# Changing a minibinder against an LprI-like domain

The target is the lysozyme inhibitor LprI-like N-terminal domain-containing protein from Catenovulum maritimum.

Target sequence: MSIPAYADYSHPDTAKLIAECKTSTQTETQYSICLDETMKRVERDLKAWIYQTQEKLELIAEKTGNESGLYEYKKANSFYQKFIESQCRSVFFENQTKGDAANQFRICKIDKTLERIKQLKTEKS

Starting binder sequence: DDDDDDDDSDEEEDMLRLFEIQMEFSDEAHAVFAGNDNPEENQKKLMKIIKKYRSADLSPSGRQQIYNMGEAIWENFQ

Predicted complex (target, then binder):
Amino acid sequence: MSIPAYADYSHPDTAKLIAECKTSTQTETQYSICLDETMKRVERDLKAWIYQTQEKLELIAEKTGNESGLYEYKKANSFYQKFIESQCRSVFFENQTKGDAANQFRICKIDKTLERIKQLKTEKS
Amino acid sequence: DDDDDDDDSDEEEDMLRLFEIQMEFSDEAHAVFAGNDNPEENQKKLMKIIKKYRSADLSPSGRQQIYNMGEAIWENFQ
């Protein structure tokens, strides 16, 4: 199941969210704000998915007296967030001469965060 | 039990601060050229932004990086 027109994105919904910001705003400043708000919303969604699993692992830790599973899950998510941040900063600098580097960073963050959410949803099944 | 699960490096904090400033500069500079087509007004706005970041709490290398971004943006939108 491929989306050829958006081959550069890791997640199929990224292009739709970008298009929504394009069609719902009239200026490039408003567009940038829309992308920033979208990025923050997707990040909140990721945190919500992570917290659901952490609550389950907290119960396991309480039942077993062993916090190792919870601890490693927290570390993995912290490391993954740093990975996404650094990856998207690389995208920012790839675009620094084009003048929309900040928006390319935001788009990268949206895309990579959506992909992470998809990974977490798949792992739960 | 050295449980050091986070990076407290001063170099990492400096790079985060520089990146935040680069993001702000990029947004402001991009908005200048996307907001209207008046070249004289756009030049004045860009000069004001460059002056703003000349006094930023950055190393000389960081300031040079901001200046270089400004020149590249100007050239891209000619």

All structures and outcomes here are computed predictions, and none has been confirmed by experiment.

## 1. Phe19 to Tyr, Asn76 to Glu

Binder Phe19, in helix 1, lies against target Arg89, Phe92, Phe93 and Phe105, while Asn76, in helix 3, grazes target Thr97 and Lys98. With both changes, the candidate likely ranks below the incumbent, here the starting design. No reliable complex emerges. A hydroxyl may sit poorly among those aromatic rings, but either change could be responsible.

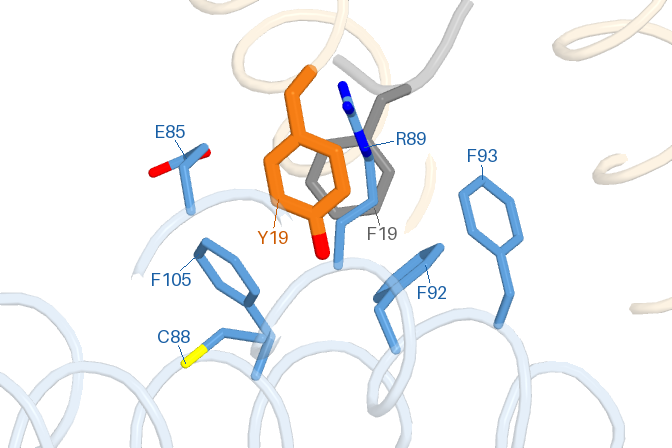
Phe19 to Tyr near target Arg89, Phe92, Phe93 and Phe105, with the old side chain gray, the new one orange and target residues blue. Only one of the repeated predictions is pictured each time, with dashes for its possible hydrogen bonds; the text goes by what most predictions agree on, which may be fewer bonds.

## 2. Asp3 to Ser, Phe19 to Tyr

Binder Asp3, in a loop, has no lasting hold on the target, whereas Phe19 meets its aromatic patch. The pair is predicted to be unfavorable for binding. Again the binder cannot be placed with confidence, and suspicion falls on the shared tyrosine.

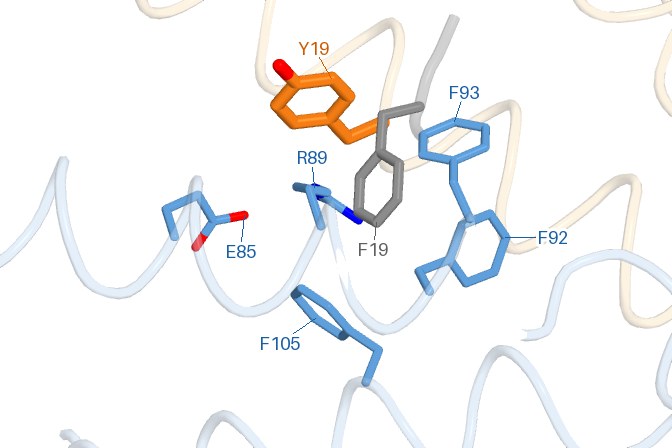
Phe19 to Tyr near target Arg89, Phe92, Phe93 and Phe105.

## 3. Ala34 to Ile

Binder Ala34, in the loop after helix 1, rests against target Glu28. What isoleucine does to predicted binding is essentially nothing, so the incumbent stays. The larger side chain still reaches only Glu28, suggesting that extra hydrophobic bulk has little to offer here.

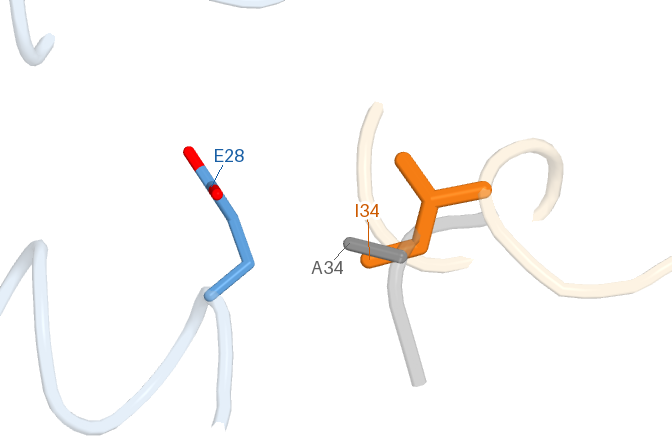
Ala34 to Ile beside target Glu28.

## 4. Ser26 to Asn, His30 to Met

In binder helix 1, Ser26 touches target Phe92 and hydrogen-bonds to the Ala102 backbone. His30 lies against target Gly99 and bonds to its backbone. With both changes, the candidate likely ranks above the incumbent, and it takes over.

Asn26 bonds to the backbones of target Gly99 and Ala102 and touches Ala101 and Ala102, while Met30 spans target Glu28 and Gly99. The amide may take over the bonding to Gly99, leaving flexible methionine to cover the surface, though neither change is tested alone.

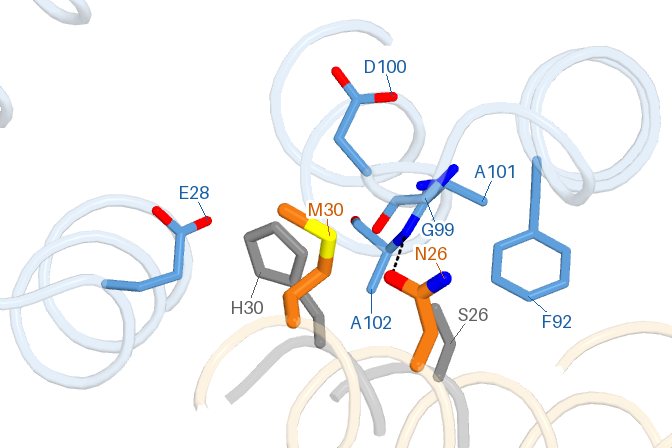
Ser26 to Asn and His30 to Met near target Glu28, Phe92, Gly99, Ala101 and Ala102.

## 5. Phe19 to Glu

Binder Phe19 nestles among target Arg89, Phe92, Phe93 and Phe105. Glutamate is predicted to be strongly unfavorable for binding, and the binder's placement becomes uncertain. Although Arg89 offers an opposite charge, losing the ring and bringing a carboxylate against a nonpolar patch probably costs much more.

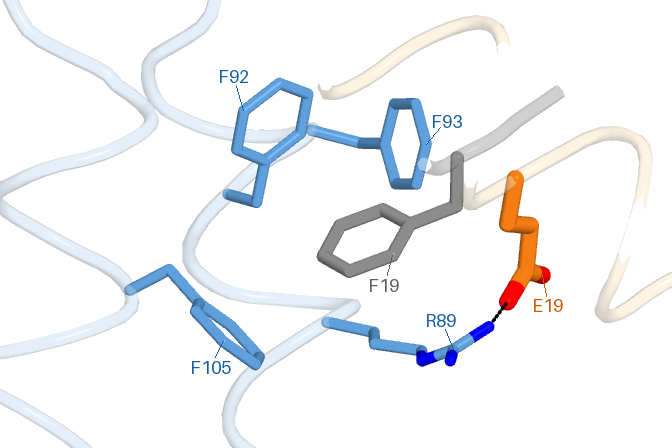
Phe19 to Glu near target Arg89, Phe92, Phe93 and Phe105.

## 6. Asn26 to His

Binder Asn26 bonds to the target backbone at Gly99 and Ala102. What histidine does to predicted binding is reduce it sharply, leaving no trustworthy complex to inspect. Histidine can form hydrogen bonds too, but its ring may be too bulky or wrongly angled so close to the backbone.

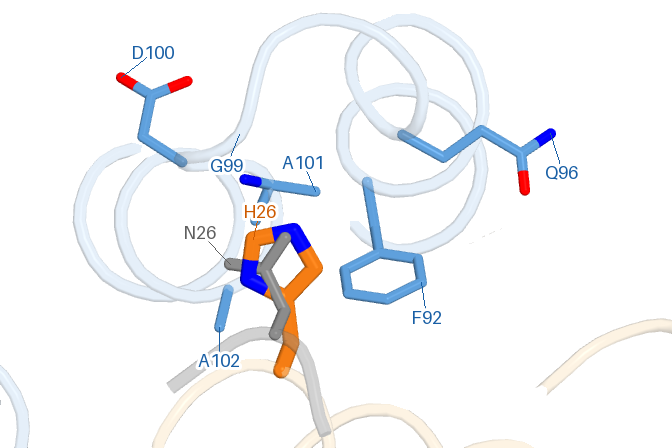
Asn26 to His near target Phe92, Gly99, Ala101 and Ala102.

## 7. Ala34 to Asp

Binder Ala34 touches only target Glu28. With aspartate there, the candidate likely ranks far above the incumbent, and the change is carried forward.

Asp34 lies against target Thr27 and Thr29 and hydrogen-bonds to the Glu28 and Thr29 backbones and the Thr29 side chain. These residues begin a target helix, where free backbone NH groups typically welcome a carboxylate. Aspartate probably caps that helix, which isoleucine cannot do. Elsewhere, binder Gln22 and Gln65 gain hydrogen bonds to target Gln96.

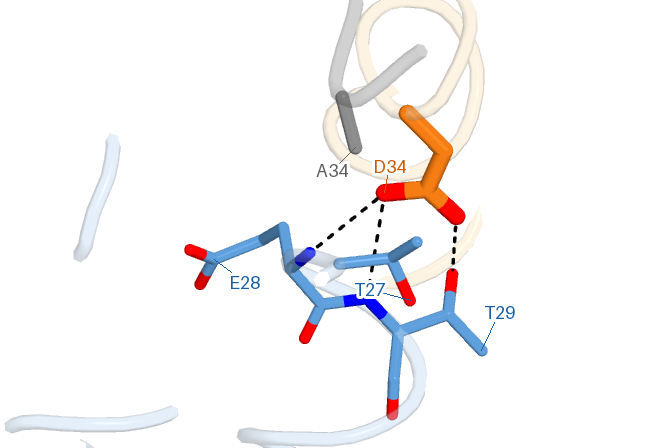
Ala34 to Asp near target Thr27, Glu28 and Thr29, with the old binder laid onto the new pose.

## 8. Asp34 to Glu

Binder Asp34 engages target Thr27, Glu28 and Thr29. Lengthening it to glutamate is predicted to be unfavorable for binding. Glu34 keeps the bonds to Thr29 but loses the Glu28 backbone bond and the close fit against the threonines. Binder Gln22 also loses its bond to target Gln96, and binder Phe77 leaves target Gly99. The charge is unchanged, so reach seems to matter.

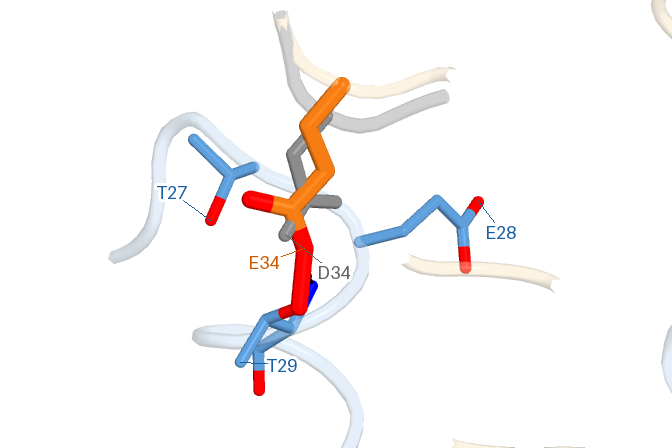
Asp34 to Glu near target Thr27, Glu28 and Thr29.

## 9. Gln22 to Ala, Glu75 to Asp

Binder Gln22, in helix 1, touches target Phe92 and bonds to Gln96, while Glu75, in helix 3, makes no consistent contact. What this variant does to predicted binding is improve it, and it becomes the incumbent.

Ala22 keeps Phe92 but gives up the hydrogen bond, and Asp75 stays clear of the target. Binder Leu18 now reaches target Phe93, while binder Leu16 eases off target Arg89. A smaller residue at 22 may let the helix settle against the aromatic rings, though Asp75 could also contribute.

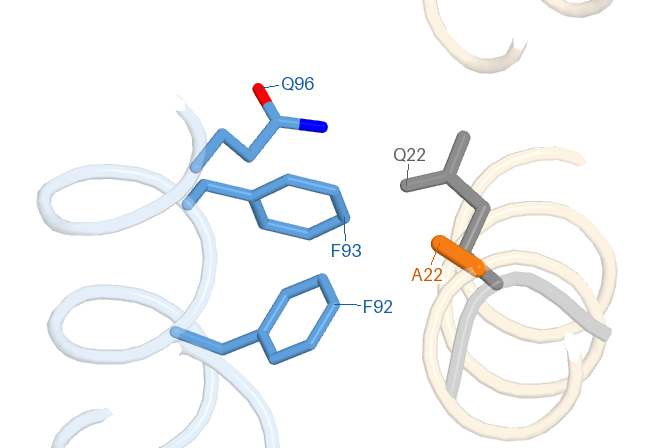
Gln22 to Ala near target Phe92, Phe93 and Gln96.

## 10. Leu16 to Asn, Met23 to Leu

In binder helix 1, Leu16 just brushes target Arg89, and Met23 lies against target Phe92, Ala102 and Phe105. With both changes, the candidate likely ranks alongside the incumbent, which stays. Asn16 gains a hydrogen bond to Arg89, while the shorter Leu23 loses Phe105. The effects may cancel, or both may be small.

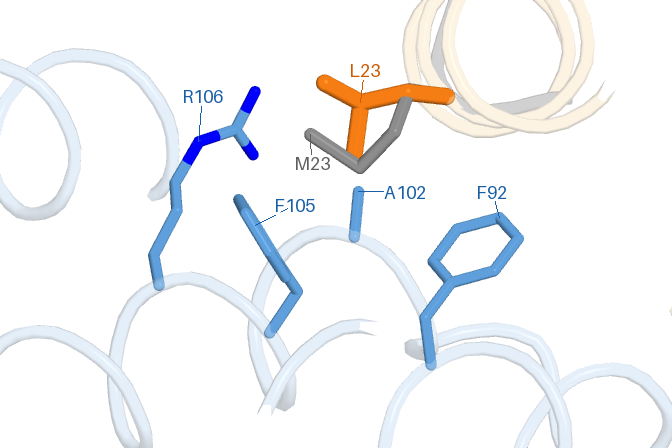
Met23 to Leu near target Phe92, Ala102 and Phe105.

## 11. Asp27 to Ala, Met30 to Arg

In binder helix 1, Asp27 forms a salt bridge with target Arg106, and Met30 covers target Glu28 and Gly99. The pair is predicted to be strongly unfavorable for binding.

Ala27 loses the bridge. Arg30 forms its own with Glu28, bonds to the Gly99 backbone and touches target Asp100. However, binder Asn26 loses its bond to target Ala102, and binder Ile73 and Phe77 leave Gly99. The missing bridge, crowding by arginine, or both could explain the drop.

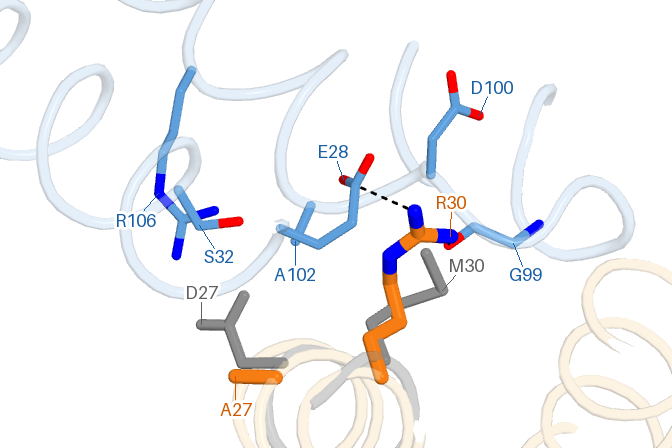
Asp27 to Ala and Met30 to Arg near target Glu28, Gly99, Asp100 and Arg106.

## 12. Ser61 to Glu, Phe77 to Val

In binder helix 3, Ser61 has no regular target partner, and Phe77 rests on target Gly99. What this variant does to predicted binding is essentially nothing, and it is set aside. Neither new residue engages the target, and binder Asp34 fits less closely against target Thr29. The Phe77 contact appears dispensable.

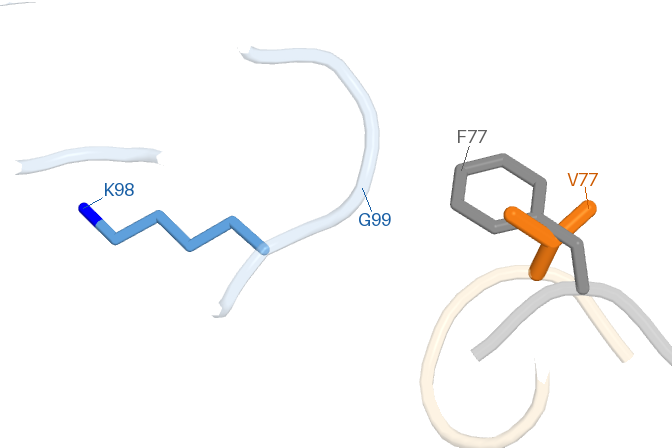
Phe77 to Val near target Lys98 and Gly99.

## 13. Ser55 to Lys

Binder Ser55, in helix 2, sits away from the target. With lysine there, the candidate likely ranks alongside the incumbent, which remains. Lys55 finds no partner either, which probably explains the unchanged result.

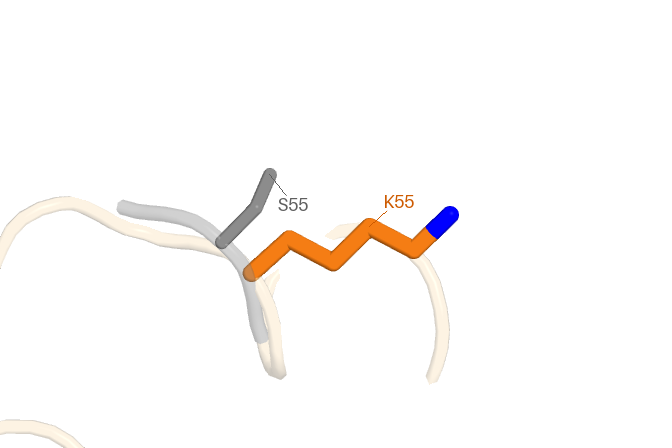
Ser55 to Lys, with no target residue close enough to be drawn.

## 14. Leu18 to Ile, Ala22 to Ile

In binder helix 1, Leu18 touches target Phe93 and Ala22 touches target Phe92. The pair is predicted to be unfavorable for binding. Ile22 still meets Phe92, but Ile18 no longer reaches the target. Branching near the backbone may spoil the fit at 18, or bulk at 22 may hold the helix away.

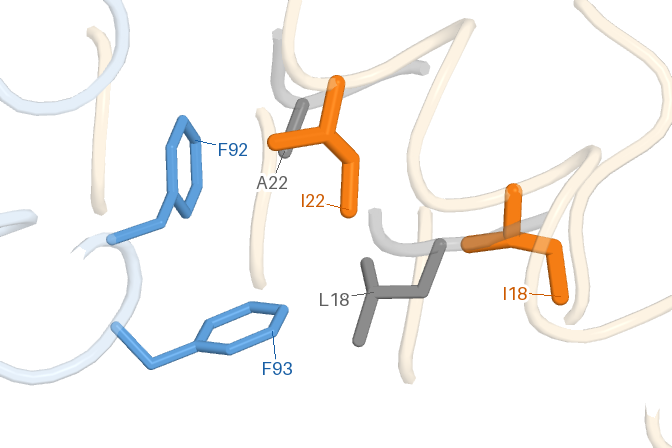
Leu18 to Ile and Ala22 to Ile near target Phe92 and Phe93.

## 15. Phe19 to Met

Binder Phe19 contacts target Arg89, Phe92, Phe93 and Phe105. What methionine does to predicted binding is reduce it. Met19 keeps the same neighbors, and binder Leu16 regains Arg89, so the contacts alone do not explain the loss. A flat, rigid ring may simply fit this patch better than a flexible chain.

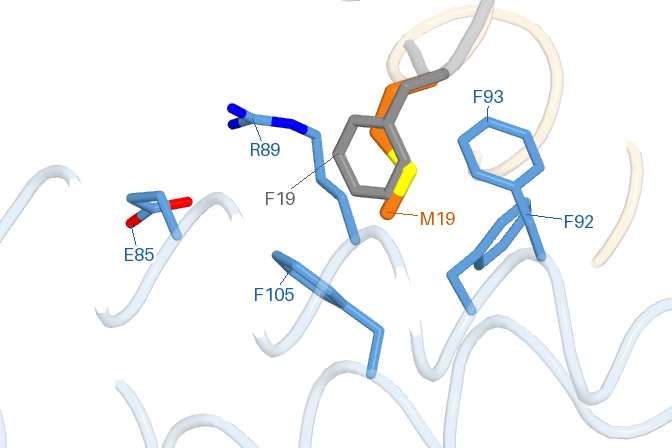
Phe19 to Met near target Arg89, Phe92, Phe93 and Phe105.

## 16. Phe19 to Tyr, Phe77 to Ile

Binder Phe19 occupies the aromatic patch, and Phe77 rests on target Gly99. With both changes, the candidate likely ranks below the incumbent.

Tyr19 keeps the same neighbors, Ile77 only skims target Lys98, and binder Asn26 loses its bond to Gly99. Since the candidate with Val77 holds level and every Tyr19 candidate falls, tyrosine is the likelier cause, although it is never tested alone.

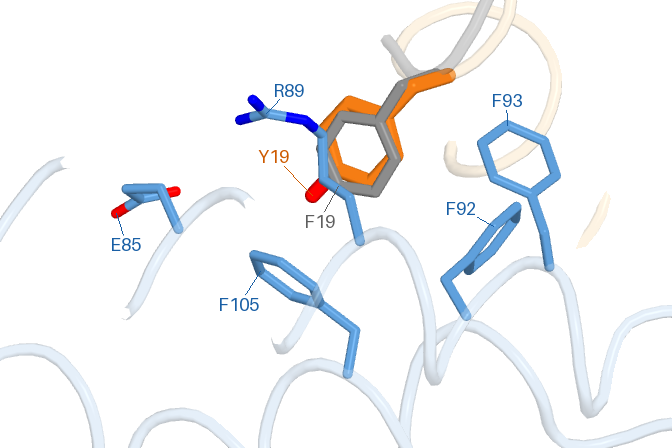
Phe19 to Tyr near target Arg89, Phe92, Phe93 and Phe105.

## What this target wants

The best design is candidate 9, which carries Gln22 to Ala, Ser26 to Asn, His30 to Met, Ala34 to Asp and Glu75 to Asp. It has a confidently modelled interface and is predicted to bind far better than the start.

Final binder sequence: DDDDDDDDSDEEEDMLRLFEIAMEFNDEAMAVFDGNDNPEENQKKLMKIIKKYRSADLSPSGRQQIYNMGEAIWDNFQ

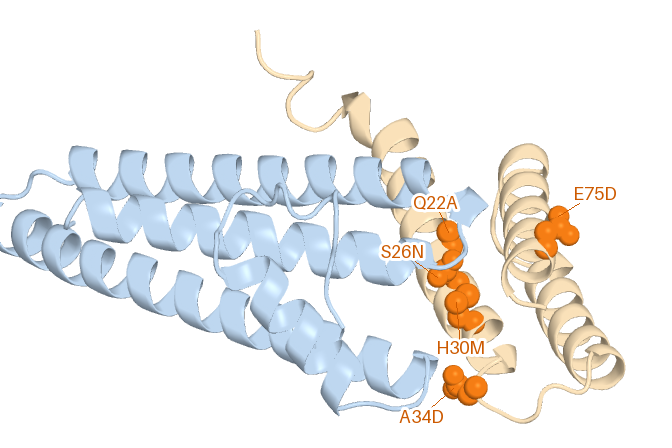
The final complex, with the target pale blue, the binder pale orange and side chains that differ from the start as orange spheres.

The predictions favor a nonpolar face on binder helix 1 against target Phe92, Phe93 and Phe105: phenylalanine at 19, supported by Leu18, a small residue at 22 and methionine or perhaps leucine at 23. They also favor short polar side chains that meet the target backbone, with Asn26 at target Gly99 and Ala102, and Asp34 at target Glu28 and Thr29.

The favored design keeps binder Asp27 paired with target Arg106 and Met30 over target Glu28 and Gly99. Binder helix 3 lines target Gln96 to Gly99 through Gln65, Met69, Ala72, Ile73 and Asn76, positions left largely untested. Binder positions 55, 61 and 77 appear tolerant.

The predictions argue against glutamate, methionine and probably tyrosine at binder position 19, histidine at 26 and glutamate in place of Asp34. They also disfavor Ala27 with Arg30, and Ile18 with Ile22.